Designing a minibinder against a DUF4440 domain-containing protein

A surface that mixes hydroxyl groups, exposed backbone, hydrophobic side chains and scattered charges poses a problem of matching. A binder has to cover the nonpolar patches while giving each polar group it buries a partner in place of water. Such a site, spread over the strands, loops and a helix of a DUF4440 domain-containing protein from Alteromonadales, was the target for a 63-residue minibinder. All structures and binding outcomes described here came from computation, not experiment.

Target sequence: MKKWIALLSVLSFTVLAQGSKEDLENQLHAFLTGASVNDAQIHNQFWASDLVYTSSSGTRFGKDVLMQGVNGEGKVDNPAVLYSADDVHIRLLDNIALLDFTLVATDSANANQKSYYLNSGVFVWRDERWQAVNWQATKKALPTKD

Starting binder sequence: SEEEILKKFEEELKIYDDFFLLNRFKRYLSRGISKELIEKLLEIAKKENPEVYKEMEELVKNR

Here is the predicted structure of the unmutated complex.
């Protein structure tokens, strides 16, 4: 009698939306589009309040210093340099995402010359969105070895 | 003002990534900043961030 009542209590699952790889990949591309025009709102939404950023200049700083750089200039109507992502890889570990991609900086004012930076980012799913809590960008090495 | 640009860029050269700094420099060039300011920006970059300086110099040589 008690055993057949317990069967019914297991079936009421709603699959609650959590952060997905697809959502994070779409967010990355939207962010890079916004970053290309120096959109301070897209930057503010992308970076977590507890961000740790490690720059290619050998410095480490948080969101406030990052936003000071962004806010040092207004939004750009006609950007000469466009950011995009190649080789996007995402691994999910519960509510954490590990992102690796190649940042491509394309100079449309200079024969579409490209510069490449290897990027690593860590996101947490928090407040029903992905937030970047750790970031590093490093200039891509030349392909030649000894 | 050009003095404000110079002071701000000198501070930024010590902090931010190459791509961010180069993009900002490209925008200064498109605004038509003076030859004197360009030379001063190159001079501080050579001292403070030699890797960025190399790319800035390349951008200027064909202007």
């Amino acid at each position: 009698m008690k055993k057949w009542i317990a069967l019914l209590s297991v079936l009421s699952f709603t699959v609650l939306a959590q952060g997905s790889k697809e959502d994070l990949e779409n967010q990355l591309h939207a962010f890079l589009t916004g970053a290309s025009v120096n959109d301070a709102q897209i930057h503010n939404q992308f970076w977590a309040s507890d961000l740790v950023y490690t720059s290619s200049s050998g410095t480490r700083f948080g969101k406030d210093v990052l936003m000071q750089g962004v806010n040092g200039e207004g939004k750009v109507d006609n950007p000469a340099v466009l950011y995009s992502a190649d080789d996007v890889h995402i691994r999910l570990l519960d509510n954490i995402a590990l992102l690796d991609f190649t940042l491509v900086a394309t100079d449309s004012a200079n024969a579409n010359q490209k510069s490449y930076y290897l990027n690593s980012g860590v996101f947490v799913w928090r407040d029903e969105r992905w937030q970047a809590v750790n970031w590093q960008a490093t200039k891509k090495a030349l392909p030649t070895k000894d | 003002s050009e003095e404000e640009i110079l002071k701000k860029f000198e501070e930024e050269l010590k902090i931010y990534d190459d791509f961010f700094l180069l993009n900002r420099f490209k925008r200064y060039l498109s605004r038509g900043i003076s030859k004197e300011l360009i030379e001063k920006l190159l001079e501080i970059a050579k001292k403070e961030n030699p890797e960025v300086y190399k790319e800035m110099e390349e951008l200027v040589k064909n202007r």

In the starting model, binder residues I15 to D18 formed the turn between the first two helices and lay against the target's S55, S56, S57, T59 and F61. The binder's second helix ran past the target's Y83 and V81, offering basic side chains to the target's E73 and D107. Each variant was made from the baseline, meaning the best design up to that point, and compared with it.

1. R27S+E55K was predicted to bind far more weakly than the starting design. Binder R27 had lain against the target's E73 and V76, forming a salt bridge with the glutamate, whereas serine kept only a hydrogen bond to E73. In the binder's fourth helix, the charge reversal at 55 removed a salt bridge to target K139. Either lost ion pair could have contributed, and the baseline was kept.

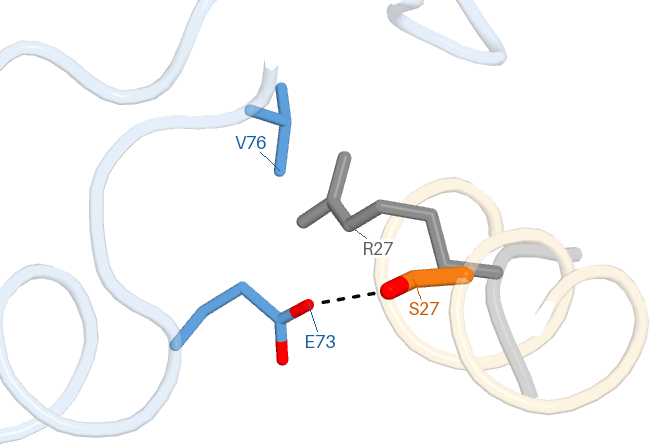
R27S near target E73 and V76, with the old side chain in gray, the new one in orange and target residues in blue. The close-ups each come from a single predicted structure, whose polar contacts are dashed; the discussion ignores those that don't recur across predictions.

2. With K14I+K26F, the modelled interaction became much weaker. Position 14, in the binder's first helix, only grazed the target with either side chain. Phenylalanine at 26 rested on the target's A80 and V81 but could not replace the lysine's salt bridge to target D107. The binder also shifted, and new packing by its F20 came with lost hydrogen bonds from its K8, I15 and D17.

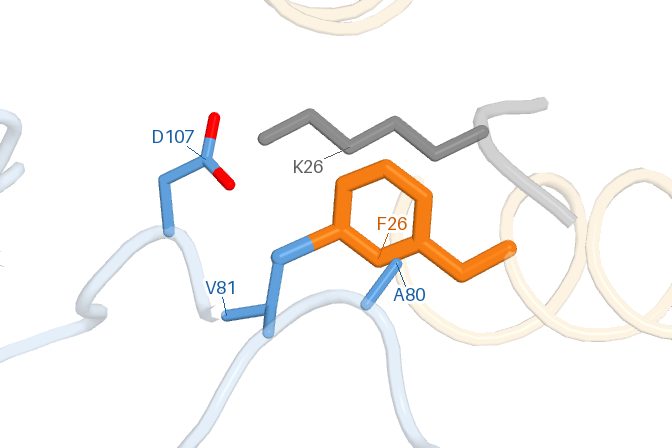
K26F with target A80, V81 and D107.

3. K14R+D17E+N23A was expected to be a weaker binder. Glutamate at 17 preserved the hydrogen bonds to target Y53 and S56, and arginine at 14 stayed peripheral. Alanine at 23 still touched target V81 but lacked the amide that had bonded to target Y83. The binder's backbone gained a bond to Y83 while losing others to target S55 and S56, perhaps because the longer acid displaced the turn.

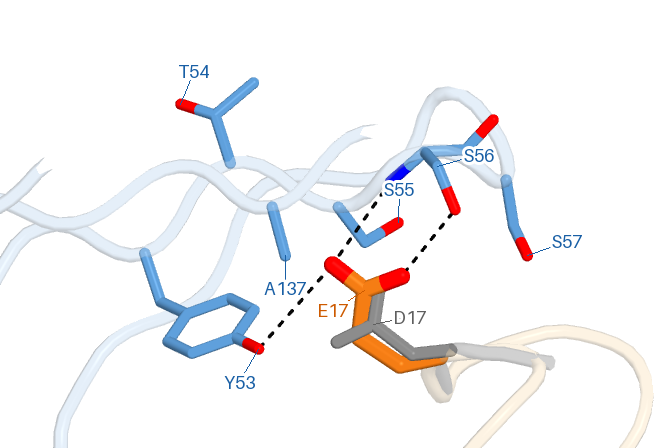
D17E among target Y53, T54, S55, S56, S57 and A137.

4. D17N+R24A+K26Y was predicted to diminish binding sharply. The changes neutralized the aspartate that had bonded to target Y53 and S56 and removed the basic groups at 24 and 26 that had paired with target E73 and D107. The variant could not be placed reliably on the target, so its new contacts were unknown.

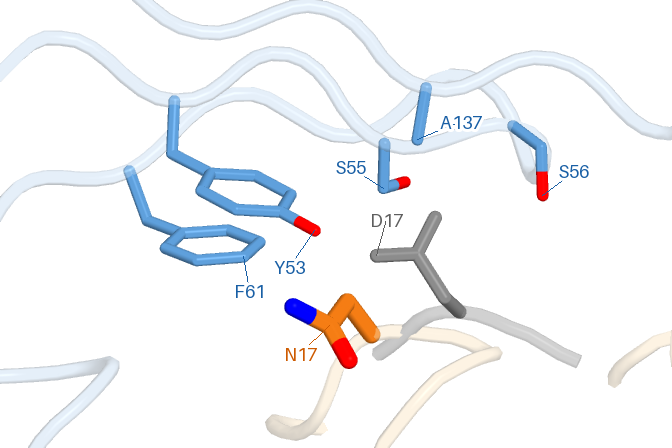
D17N and target Y53, S55, S56, F61 and A137.

5. L13A+F19Q+R27I greatly weakened the modelled interaction. Glutamine at 19 still met the target's Y83 and Y117 but no longer reached its L103 or A137. Isoleucine at 27 kept target V76 and gave up the salt bridge to target E73, while alanine at 13 lost only a marginal contact. Although binder D18 gained an ion pair with target K139, the turn lost hydrogen bonds, and no single change could be blamed.

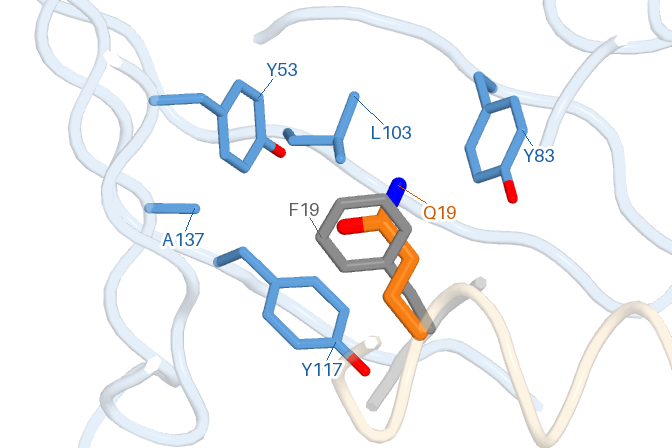
F19Q with target Y53, Y83, L103, Y117 and A137.

6. I15V+D18R was expected to be a much weaker binder, and its position on the target was uncertain. Binder I15 had rested on target F61, and the backbone at 15 and 18 had bonded to target S55, T59 and S56. Shortening one side chain and reversing the charge of the other may have unsettled this closely fitted turn.

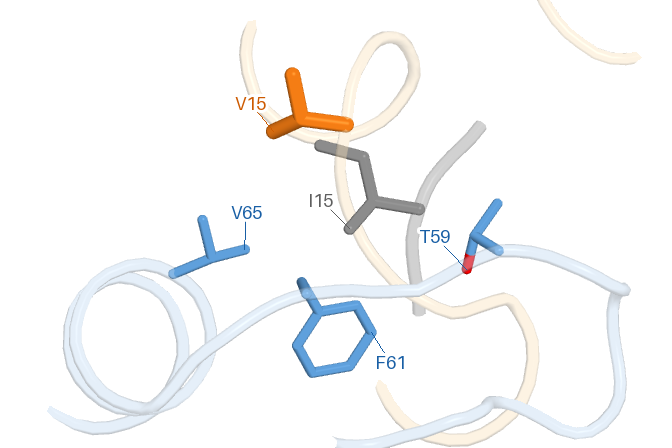
I15V beside target T59, F61 and V65.

7. For K14L+F19A+R24H, predicted binding fell steeply, and no dependable arrangement of the complex emerged. Binder K14 had been marginal, but F19 had contacted the target's Y83, L103, Y117 and A137, and R24 had engaged the target's E73 and the backbone of its G69. Histidine, shorter and mostly neutral, would reproduce the arginine's interactions poorly, although its effect could not be separated from the others.

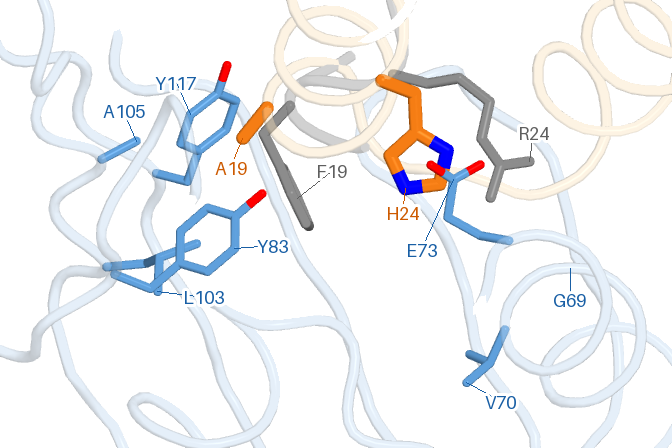
F19A+R24H with target G69, V70, E73, Y83, L103, A105 and Y117.

8. I15T+L59Q was predicted to bind much more weakly. Threonine at 15 only brushed the target's T59 and F61, losing the isoleucine's packing and backbone hydrogen bonds. The binder shifted, and its Y16 exchanged bonds to target S57 and V65 for bonds to target T59 and L66. Since binder L59 had hardly reached the target, the smaller, polar residue at 15 seemed the likelier cause.

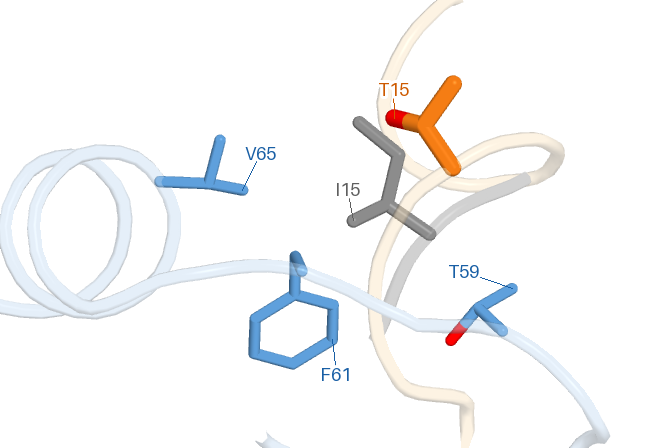
I15T near target T59, F61 and V65.

9. I15R+N23Q made the modelled interaction far weaker and left no trustworthy binding geometry. A long, charged side chain replaced the binder's hydrophobic contact with target F61, and the amide that had bonded to target Y83 was extended by a methylene group. Either could have spoiled the fit.

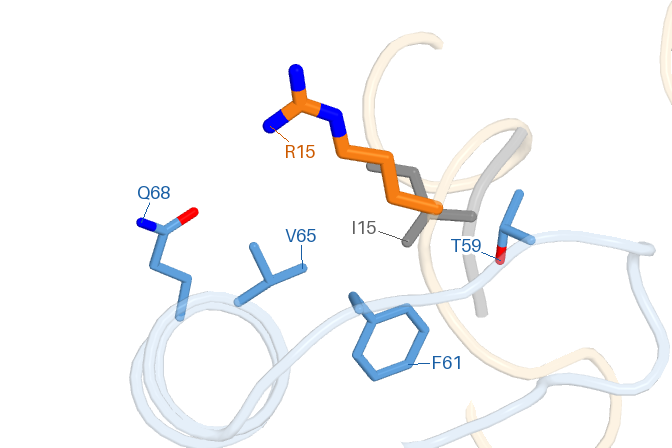
I15R, laid onto the earlier design's pose, with target T59, F61, V65 and Q68.

10. F19M+F20Y+L22K was predicted to diminish binding greatly. Methionine at 19 retained the phenylalanine's partners except target A137, tyrosine at 20 added a hydrogen bond to the backbone of target G69, and lysine at 22 bonded to target S115. Elsewhere, binder I15 lost its bond to target S55 and binder K26 its packing against target D107. These modest differences did not explain so large a decline.

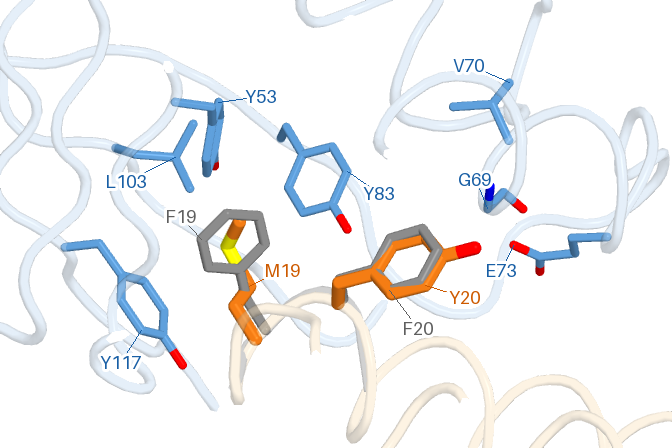
F19M+F20Y among target Y53, G69, V70, E73, Y83, L103 and Y117.

11. With I15T+D18T, the design was expected to be a far weaker binder. Threonine at 15 again made only glancing contacts, and the backbone bond from position 18 moved from target S56 to S57. Binder Y16 and K8 also lost their hydrogen bonds to the backbone of the target helix. The recurrence of such losses suggested that I15 helped to seat the surrounding residues.

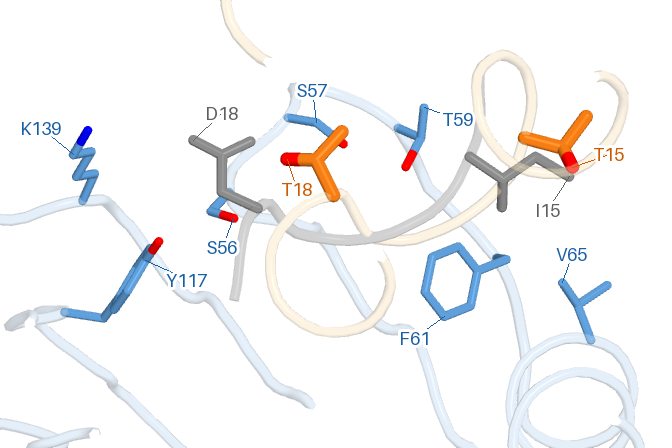
I15T+D18T with target S56, S57, T59, F61, V65, Y117 and K139.

12. K14N+K26V was predicted to bind far more weakly. Asparagine at 14 skimmed the target's S57 and T59 as lysine had. Valine at 26 kept contact with target V81 but lost target D107, and binder K8 lost its bond to target G72. Binder R63 paired with D107 instead, apparently without making up the difference. Lysine probably suited position 26 by offering both a hydrocarbon stem and a charged tip.

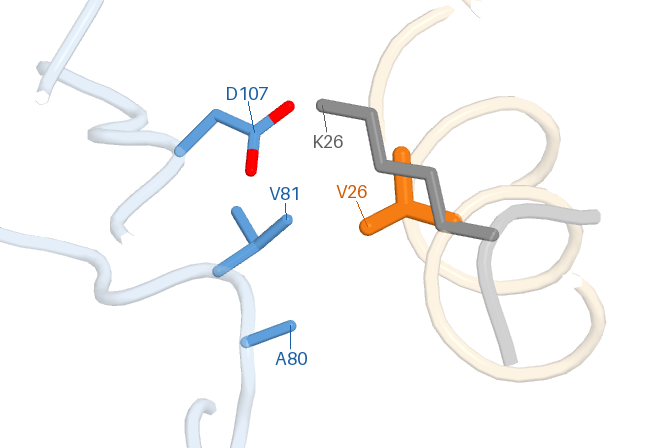
K26V beside target A80, V81 and D107.

13. The modelled interaction became much weaker with K8M+K26L+R27I, and the binder had no reliable placement. Its original basic residues had engaged the target's G72 backbone, D107 and E73, respectively. Hydrophobic side chains could supply none of those polar interactions, which plausibly accounted for the decline. The starting design remained the baseline.

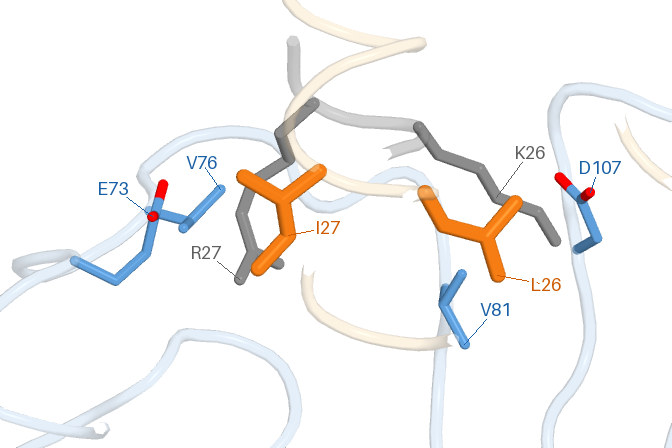
K26L+R27I with target E73, V76, V81 and D107.

14. E12Y+S30Q was predicted to boost binding. Neither original residue had made a stable contact. Glutamine at 30, on the binder's second helix, was long enough to hydrogen-bond to the backbone of target N78 and lie against target A80, while tyrosine at 12 lightly touched target G69 and G72. Bonds also appeared from the binder's F19 backbone to target Y83 and from binder R24 to target N38. The contacts pointed toward Q30 without isolating its effect, and both changes entered the baseline.

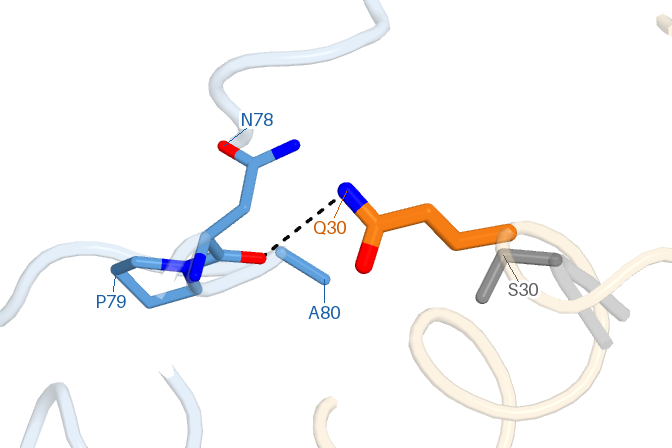
S30Q near target N78, P79 and A80.

15. F19A+E48I+L59V was predicted to bind more tightly than the new baseline. Alanine at 19 kept the backbone bond to target Y83 and the contact with target Y117 but gave up the ring's other packing. Neither I48 nor V59 of the binder steadily touched the target. Binder D17 traded a bond to target S56 for a backbone bond to S55, binder R27 reached the backbone of target G74, and binder R63 paired with target D107. A smaller residue at 19 may have let the binder settle differently, though F19A had also been part of variant 7, so the accompanying changes evidently mattered. All three changes were carried forward.

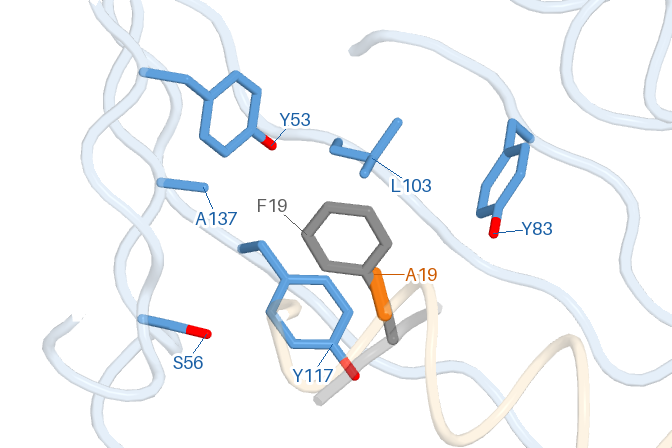
F19A with target Y53, S56, Y83, L103, Y117 and A137.

16. Y16V+K26R weakened the modelled interaction. Binder Y16 had lain across the target's F61, V65 and G69 and hydrogen-bonded to the target helix, whereas valine kept only contact with G69. Neighboring binder I15 lost its hold as well. Arginine at 26 preserved the salt bridge to target D107 but left target V81. New bonds from binder Y12 to target G72 and E73 apparently could not offset the loosened turn.

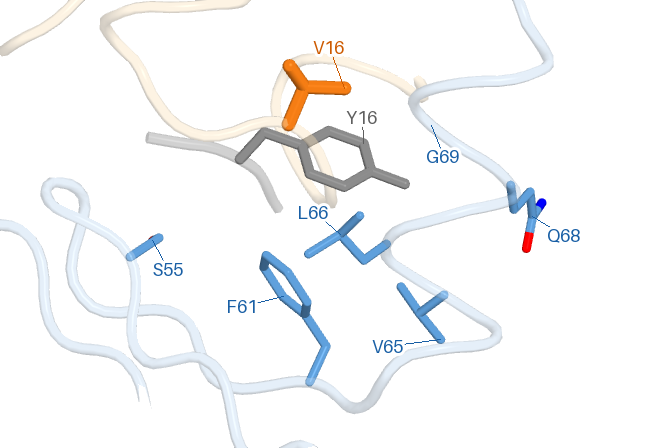
Y16V among target S55, F61, V65, L66, Q68 and G69.

17. Y12F+K26I was expected to be a weaker binder. Isoleucine at 26 touched the target's A80, V81 and D107 but had no charge for the salt bridge, and phenylalanine at 12 lost the tyrosine's light contacts. Binder D17 and E55 gained hydrogen bonds while binder K8 and A19 lost theirs. As in variants 2 and 12, hydrophobic contact at 26 seemed a poor substitute for the ion pair.

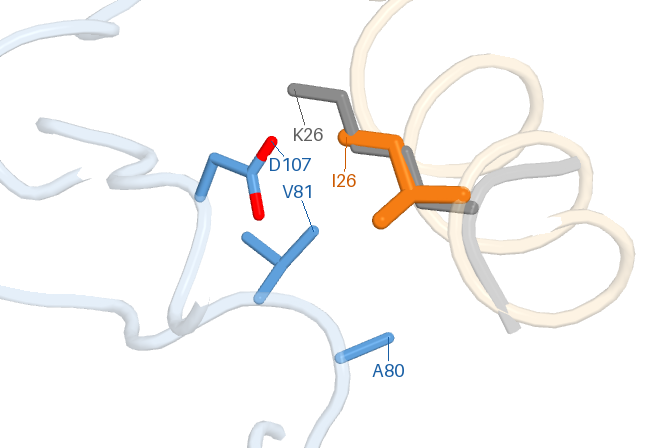
K26I near target A80, V81 and D107.

18. D17N+R27H was predicted to diminish binding. Asparagine at 17 kept the hydrogen bonds to target Y53 and S55, though a neutral amide is generally a weaker acceptor than a carboxylate. Histidine at 27 still touched target V76 but no longer reached the target's E73 or G74 backbone. That lost reach was the more visible difference, but either change could have mattered.

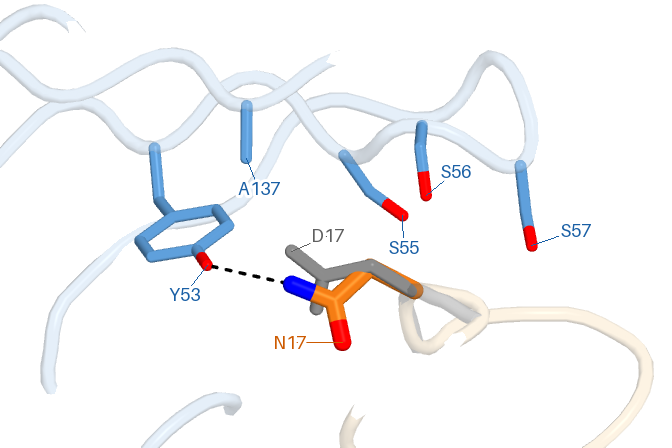
D17N with target Y53, S55, S56, S57 and A137.

19. Y16H+L21Y+Q30L was predicted to bind much more weakly, and the complex could not be modelled with confidence. Histidine at 16 probably could not span the tyrosine's contacts with the target helix, and leucine at 30 had no amide to bond to target N78. Binder L21 had only grazed target S57, leaving the effect of a tyrosine there unclear. The baseline was kept.

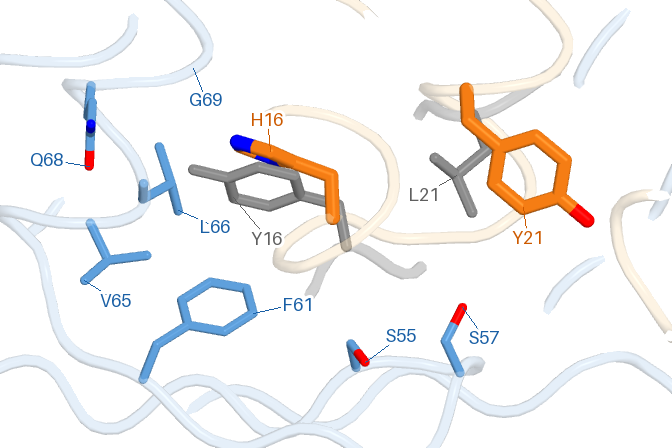
Y16H+L21Y with target S55, S57, F61, V65, L66, Q68 and G69.

The best design overall was variant 15, which carried E12Y+F19A+S30Q+E48I+L59V relative to the start. Its interface was modelled with confidence, and it was expected to be a far stronger binder than the starting design.

Final binder sequence: SEEEILKKFEEYLKIYDDAFLLNRFKRYLQRGISKELIEKLLEIAKKINPEVYKEMEEVVKNR

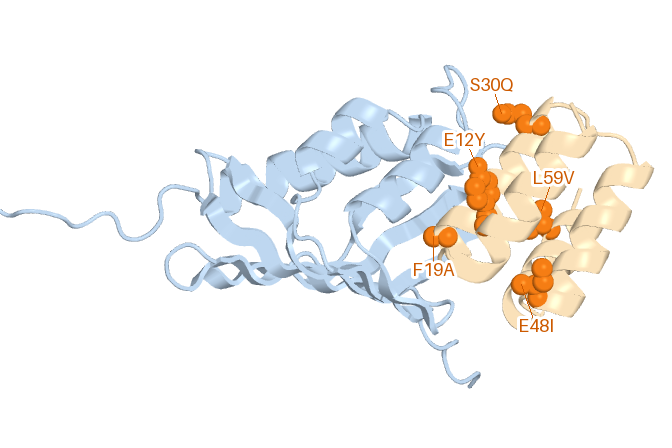
The whole final complex, with the target in pale blue, the binder in pale orange and side chains that differ from the start as orange spheres.

Against this target, the predictions favored a closely fitted turn in the binder: hydrophobic I15 against target F61, aromatic Y16 with its hydroxyl along the target helix, and short acids at 17 and 18 beside the target's Y53, S55 and S56. On the binder's second helix they favored an amide at 23 for target Y83, long basic side chains at 24 and 27 around target E73 and the nearby backbone, lysine at 26 for target V81 and D107, and glutamine at 30 for the target loop at N78. Position 19 did not need a large ring, since alanine served in the final combination. Because every variant combined changes, these preferences remained inferences. The predictions argued against polar or smaller residues at 15, replacing the tyrosine at 16, and exchanging the second helix's basic residues for uncharged ones, even where the replacement added packing.